# An antibody Fv against KhpA, one side chain at a time

The surface this antibody covers on KhpA, a bacterial RNA-binding protein, spans helices, a short loop and the edge of a strand. Hydrophobic side chains lie close to several lysines there, and the loop carries both a positive and a negative charge.

Target sequence: MEDLLNTLIEPLVSDIKKIAIKRQEQEGGIKFTVNVPKEDIAKVIGKEGKMVKAIKNLLKIRAVKENKFVTLEIEEA

Starting Fv sequence: VH: EVQLVQSGAEVKKPGSSVKVSCKASGGTGNEYTLSWVRQAPGQGLEWMGGIIVDFNFPNYAQKFQGRVTITADESTSTAYMELSSLRSEDTAVYYCARQDDDENIAPSWGQGTLVTVSS VL: NFMLTQPHSVSESPGKTVTISCTRSSGSIADDSVYWYQQRPGSAPTTVIYRNDKRPSGVPDRFSGSIDSSSNSASLTISGLKTEDEADYYCQSYDEDLAQYVFGGGTKLTVL

Backbone model:
Amino acid sequence: MEDLLNTLIEPLVSDIKKIAIKRQEQEGGIKFTVNVPKEDIAKVIGKEGKMVKAIKNLLKIRAVKENKFVTLEIEEA
Amino acid sequence: EVQLVQSGAEVKKPGSSVKVSCKASGGTGNEYTLSWVRQAPGQGLEWMGGIIVDFNFPNYAQKFQGRVTITADESTSTAYMELSSLRSEDTAVYYCARQDDDENIAPSWGQGTLVTVSS
Amino acid sequence: NFMLTQPHSVSESPGKTVTISCTRSSGSIADDSVYWYQQRPGSAPTTVIYRNDKRPSGVPDRFSGSIDSSSNSASLTISGLKTEDEADYYCQSYDEDLAQYVFGGGTKLTVL
């Protein structure tokens, strides 16, 4: 799932190496926290949140195939 | 229809903090943005900040950066705004406003919370 | 970032039509959705138009919203004015560069 997140985020940001993804195990699922530089945060969020919602929906499709729930959080570096 | 109910009026001293709550009823899920908007006496509406609840992502107007904290508790359908280092010019009515991601749902407003800052 | 400019006040007689403008200072008004809020004295704002031209349930069809790219503005039009329409009206849009909302300065509508 981290590979999918990186693939989806890479074209939105200036330097993928500045993106940090934290994975936390939860009851019945996984929580991902993506730390995004200030310069890229608006591009990852997208117009009215539409980009980050699309990323989450794709991540959810992958999680269903692994029988897991997933949550996605965004924080500014 | 989503109804937003805010906590009651507060009187605060300069230098203290206030935390206002906004509880939603009649809505489902977490696919919405919750904004905090204030209105000083005789003045217009001023956007303070908001939180994209689904992603736990707060964003603050530059004027309030460092003094405001916006959070949401999905389990109780309640958002919070905390404003610190209060001054007399922070005397205002504080509103929450909810905008769902669903394009067919109109924004909803809370009833407002009067915060009075006086010595 | 940009500003939204509204006239400070407008007035018109009952039964007539009024238009309240909301002009965006930079970037295109068409890039982001525009919202319109009504605030009667002593009351919380309520939504009268969302996403440029949509009316919430319970808002009369005499309220309409529009976008004009040539003047870089949004408009709220109220036909068949009633005394109950006397209120302050605010436009709101979104700043994509800051990921933040912006309010207009507000317009006081008087129905004489």

On the target, the helices contribute Ile41, Ala42, Ile45, Lys50, Val52, Lys53 and Lys56. The loop runs through Gly46, Lys47, Glu48 and Gly49, and the strand supplies Leu72, Glu73 and Ile74. Antibody residues are labelled heavy or light and numbered sequentially along each chain.

Every structure and every effect on binding described here comes from computation rather than experiment. Each design makes one substitution in the reference, meaning the best design so far, and is compared with it. The starting Fv is the first reference.

## Heavy CDR-H2 and neighbouring CDR-H1

Heavy F55M leaves computed binding about where it was. In the reference, this CDR-H2 phenylalanine rests against target Val52, Lys53, Lys56 and Leu72, and its backbone forms a hydrogen bond with the backbone of target Ile74. Methionine keeps all of these contacts, which suggests that a flexible hydrophobic chain can stand in for the ring. Nearby, the salt bridge to target Lys53 passes from heavy Glu31 to heavy Asp54, which stops packing against target Lys56. With no predicted gain, phenylalanine stays.

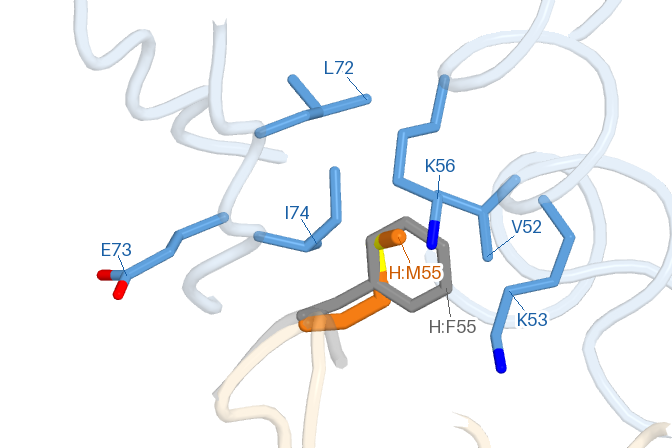
Heavy F55M beside target Val52, Lys53, Lys56 and Leu72 to Ile74, with the old side chain in gray, the new one in orange and target residues in blue. The close-ups each come from a single predicted structure, whose polar contacts are dashed; the text follows the consensus of the predictions, so the two can differ.

Heavy F57H is expected to reduce affinity. Heavy Phe57, also in CDR-H2, covers a patch formed by target Ile41, Ile45 and Ile74. The histidine design cannot be placed reliably on the target, so its contacts are unknown. A smaller, more polar ring is probably a poor match for isoleucine side chains, which offer its nitrogens no hydrogen-bond partner.

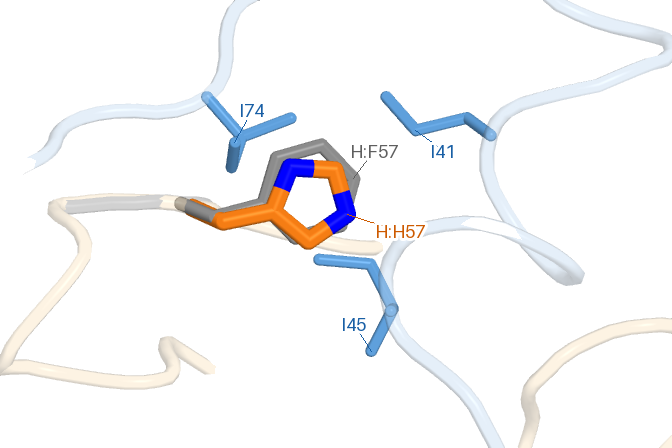
Heavy F57H with target Ile41, Ile45 and Ile74.

With heavy N30G, computed binding goes down sharply. This CDR-H1 asparagine has no consistent contact with the target, and the glycine design yields no dependable model of the complex, so the contacts do not explain the loss. One possibility is that asparagine helps hold the loop in shape, while glycine lets the backbone move too freely.

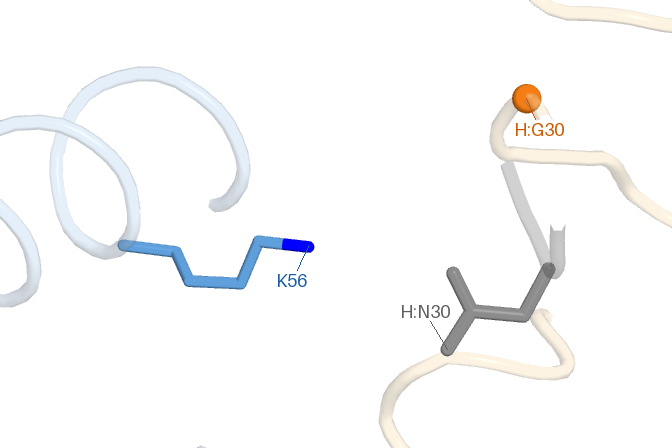
Heavy N30G, laid onto the reference pose, with target Lys56.

## Light CDR-L1 at the target loop

Light S33H has essentially no predicted effect. The serine, in CDR-L1, forms a hydrogen bond with target Glu48, and histidine does the same. Both can donate a hydrogen to a carboxylate, and there appears to be room for the larger side chain. The reference keeps its serine.

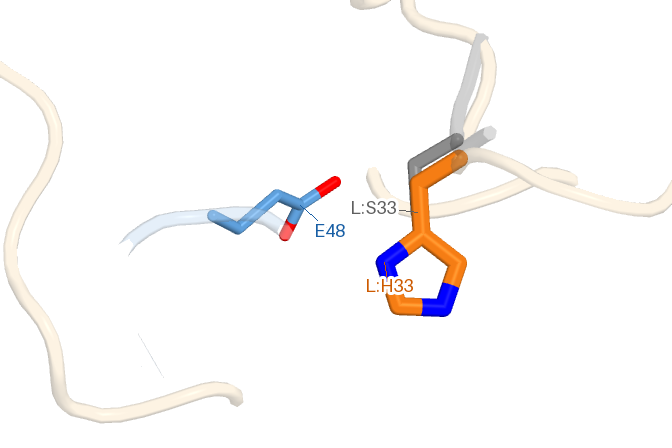
Light S33H with target Glu48.

## Where CDR-H2 meets the helices and strand

Heavy F55D is predicted to destabilize the complex severely. The substitution removes the ring that lies against target Val52, Leu72, Lys53 and Lys56, and the resulting pose is too uncertain to read. The lysines might seem to invite an acid, but much of a lysine side chain is hydrocarbon. A short, charged aspartate probably covers this surface poorly and is costly to bury beside valine and leucine.

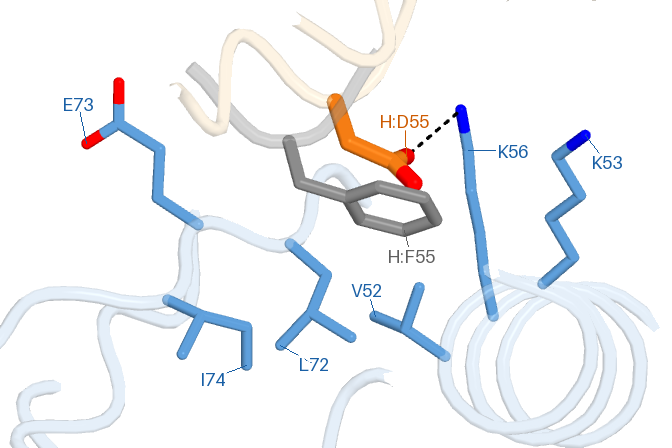
Heavy F55D with target Val52, Lys53, Lys56 and Leu72 to Ile74.

For heavy F57I, the predicted effect is negative. Phenylalanine spans target Ile41, Ile45 and Ile74, whereas the isoleucine design settles into no clear binding position. Since histidine also falls short, neither hydrophobicity nor a ring appears sufficient alone. The patch seems to favor the broad, flat, nonpolar face of phenylalanine.

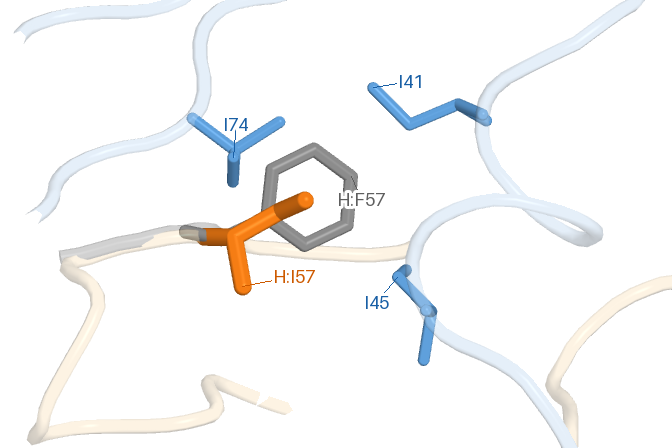
Heavy F57I with target Ile41, Ile45 and Ile74.

Heavy F55Y is expected to hurt binding badly. Tyrosine adds only a hydroxyl to the ring beside target Val52 and Leu72, yet no trustworthy pose emerges. That hydroxyl may lack space, or be buried without a partner. Taken together, the methionine, aspartate and tyrosine designs suggest that this position tolerates a change of shape more readily than a polar group.

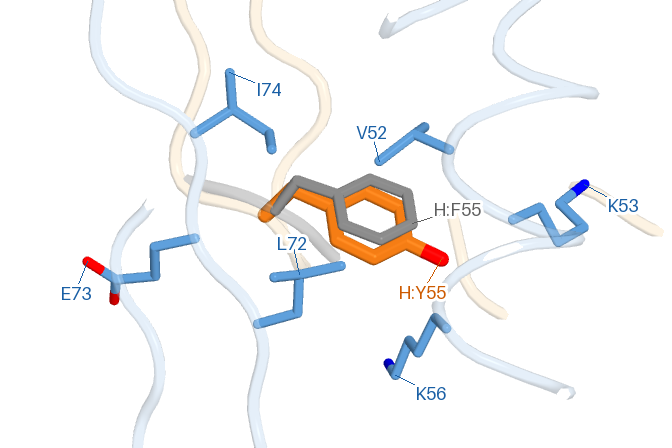
Heavy F55Y with target Val52, Lys53, Lys56 and Leu72 to Ile74.

## Light CDR-L3 at the target loop

Light Y94L sends computed binding steeply down. In the reference, this CDR-L3 tyrosine only grazes target Gly46 and Glu48, and the contacts of the leucine design cannot be assigned with confidence. So faint a contact does not account for so large a loss. The ring may support the shape of the antibody surface facing the target loop, a role that leucine might not fill.

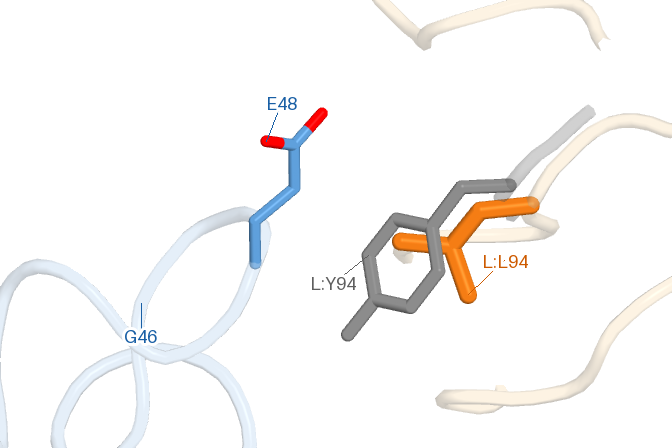
Light Y94L with target Gly46 and Glu48.

## The polar positions of CDR-H2

Heavy D54E is expected to enhance affinity greatly. Aspartate lies against target Lys56 and forms a salt bridge with it. Glutamate keeps that bridge, adds one to target Lys53, and shifts its packing onto Lys53. The charge is unchanged, so the likely advantage is reach: an extra methylene lets the carboxylate engage both lysines, which sit about a helical turn apart. This design becomes the reference.

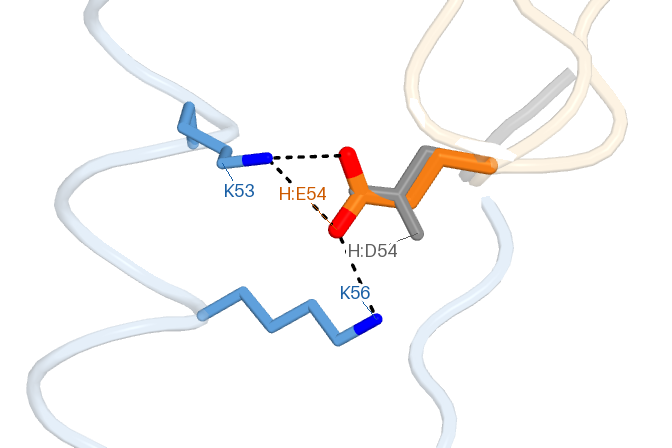
Heavy D54E with target Lys53 and Lys56.

Heavy N56Y is predicted to destabilize the complex. Asparagine rests against Glu73 on the target strand, and tyrosine does too, without gaining a new partner. The differences appear elsewhere: heavy Glu103 loses the salt bridge it makes with target Lys50 in the current reference, and light Tyr94 comes away from target Lys47. The bulkier residue may shift how the whole Fv sits, and it is not carried forward.

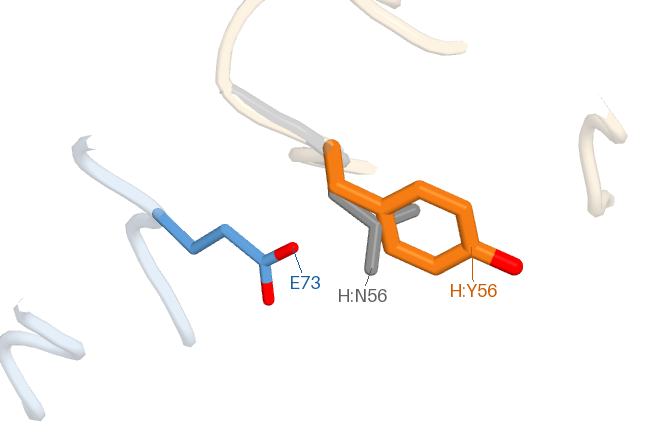
Heavy N56Y with target Glu73.

## CDR-L3 and CDR-H1 along the helices

With light A99I, computed binding goes up. Alanine at this CDR-L3 position just brushes target Ala42, while isoleucine fits against Ile41, Ala42 and Ile45. It thereby joins heavy Phe57 on the target's hydrophobic patch. Light Tyr94 loses its packing against target Lys47 and Glu48, but covering more nonpolar surface apparently outweighs that cost. The new reference carries both heavy D54E and light A99I.

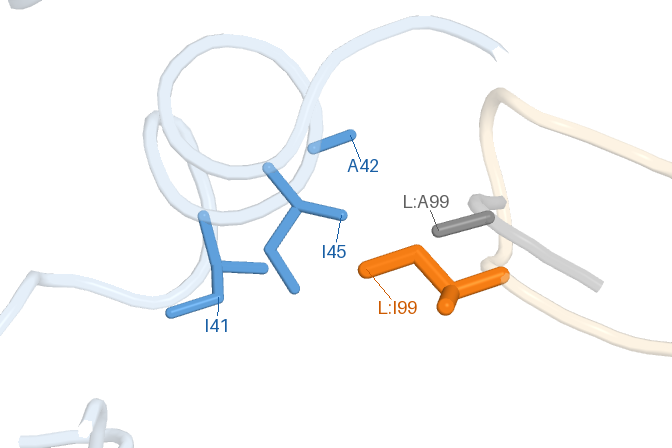
Light A99I with target Ile41, Ala42 and Ile45.

For heavy E31W, the predicted effect is strongly negative. The CDR-H1 glutamate forms a salt bridge with target Lys53, which tryptophan only skims. Heavy Glu54 loses its own bridge to that lysine as well, and a hydrogen bond gained between light Ser33 and target Glu48 does not make up the difference. A large neutral ring seems to disrupt the cluster of acids around target Lys53, so glutamate stays.

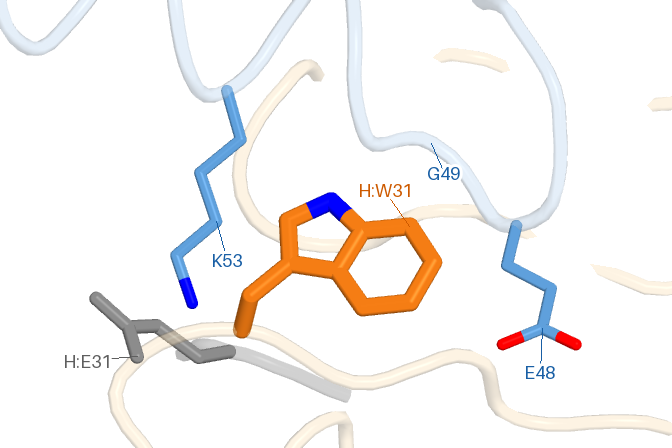
Heavy E31W with target Glu48, Gly49 and Lys53.

## Around target Glu48 and Lys50

Heavy Q99K is predicted to stabilize the complex. The CDR-H3 glutamine makes no lasting contact with the target, and lysine only just reaches target Glu48. Around it, light Tyr35 gains a hydrogen bond to Glu48, and light Tyr94 again lies against target Lys47. Light Arg51 also ends up near target Lys50, a potentially repulsive pairing.

The benefit may come from a positive charge near the target's glutamate, together with better seating of the light-chain tyrosines. Heavy Q99K joins the earlier substitutions in the reference.

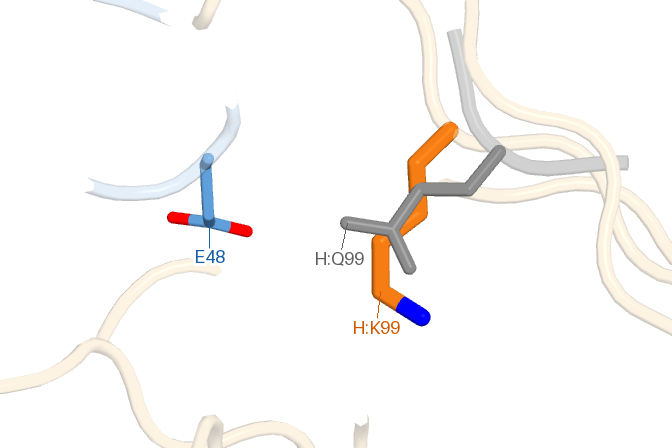
Heavy Q99K with target Glu48.

Light Y94F is expected to reduce affinity. In this reference, the tyrosine lies against target Lys47 and Glu48 and forms a hydrogen bond with the Glu48 backbone. Phenylalanine, lacking the hydroxyl, holds no stable contact. The bond from light Tyr35 to target Glu48 and the bridge from heavy Glu103 to target Lys50 also vanish, as does the close approach of light Arg51 to that lysine. The hydroxyl probably anchors the ring on the target loop, which fits the poor result for leucine too.

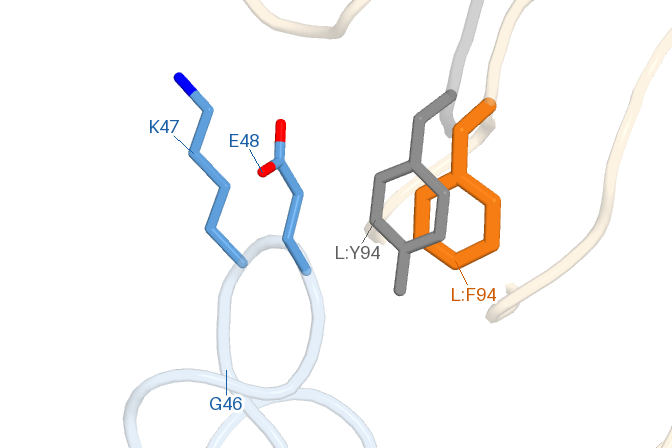
Light Y94F with target Gly46, Lys47 and Glu48.

With heavy E103A, computed binding goes down. This CDR-H3 glutamate pairs with target Lys50, whereas alanine has neither the charge nor the length to do so. Light Tyr35 also lets go of target Glu48, and light Tyr94 of target Lys47. In return, light Ser33 bonds to Glu48 and light Arg51 is no longer close to Lys50, but that is apparently too little. The salt bridge may help seat the neighbouring light chain, and the glutamate is retained.

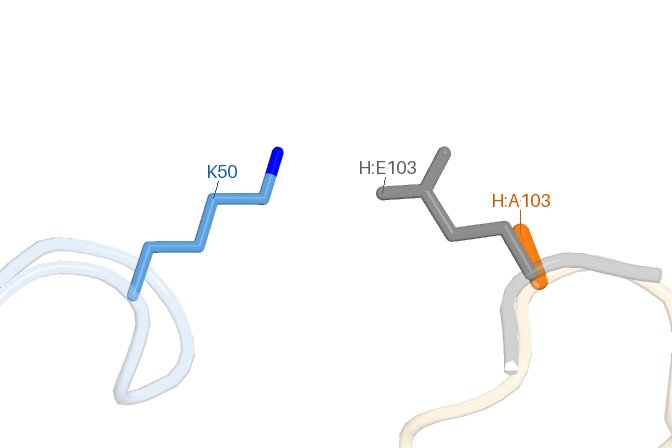
Heavy E103A with target Lys50.

## CDR-H2 at target Lys53 and Lys56

Heavy E54D is expected to hurt binding. Restoring the starting aspartate keeps the bridge to target Lys56 and moves the packing back onto it, giving up target Lys53. Heavy Glu31 also switches its bridge from Lys53 to Lys56. The same preference thus appears in a different background, supporting the idea that the length of the acid matters here. The reference keeps glutamate.

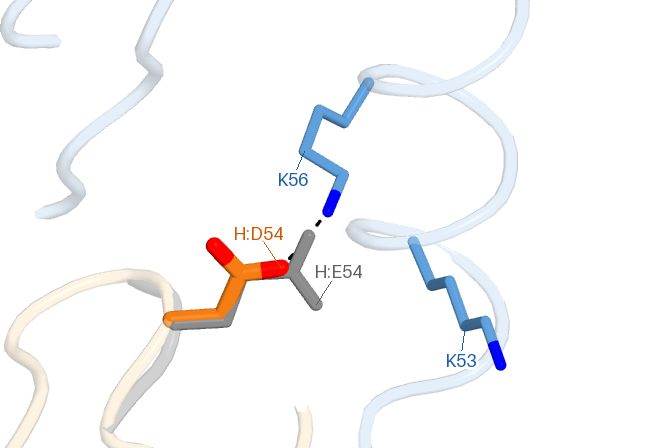
Heavy E54D with target Lys53 and Lys56.

## The whole interface

The best design of the series combines heavy D54E/Q99K with light A99I. Its predicted binding is far better than that of the starting Fv, and its interface is modelled with confidence.

Final Fv sequence: VH: EVQLVQSGAEVKKPGSSVKVSCKASGGTGNEYTLSWVRQAPGQGLEWMGGIIVEFNFPNYAQKFQGRVTITADESTSTAYMELSSLRSEDTAVYYCARKDDDENIAPSWGQGTLVTVSS VL: NFMLTQPHSVSESPGKTVTISCTRSSGSIADDSVYWYQQRPGSAPTTVIYRNDKRPSGVPDRFSGSIDSSSNSASLTISGLKTEDEADYYCQSYDEDLIQYVFGGGTKLTVL

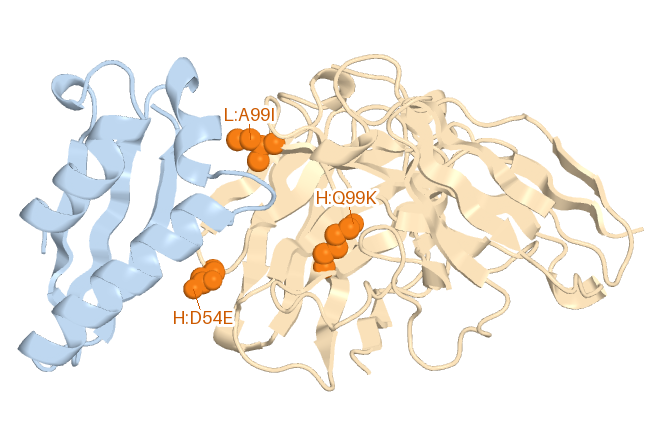
The whole final complex, with the target in pale blue, the antibody in pale orange and the side chains that differ from the start as orange spheres.

On the hydrophobic part of this target, the predictions favor well-fitted nonpolar side chains. Heavy position 55 takes phenylalanine or methionine against target Val52 and Leu72, with its backbone bonded to the target strand. Heavy Phe57 and light Ile99 share the patch around target Ile41 and Ile45.

Opposite the helical lysines, they favor acids with enough reach. Heavy Glu54 spans target Lys53 and Lys56, heavy Glu31 and Asp101 also engage Lys53, and heavy Glu103 meets target Lys50. Around target Glu48, the preference turns to hydrogen-bond donors and positive charge, supplied by light Tyr35, Tyr94, Tyr101 and Arg51, with heavy Lys99 nearby.

The predictions argue against polar groups at heavy 55, histidine or isoleucine at heavy 57, bulky aromatics at heavy 31 and 56, and shortening or removing the glutamates that face the lysines. They also favor keeping light Tyr94 with its hydroxyl and leaving heavy Asn30 in place, even though that asparagine makes no steady contact with the target.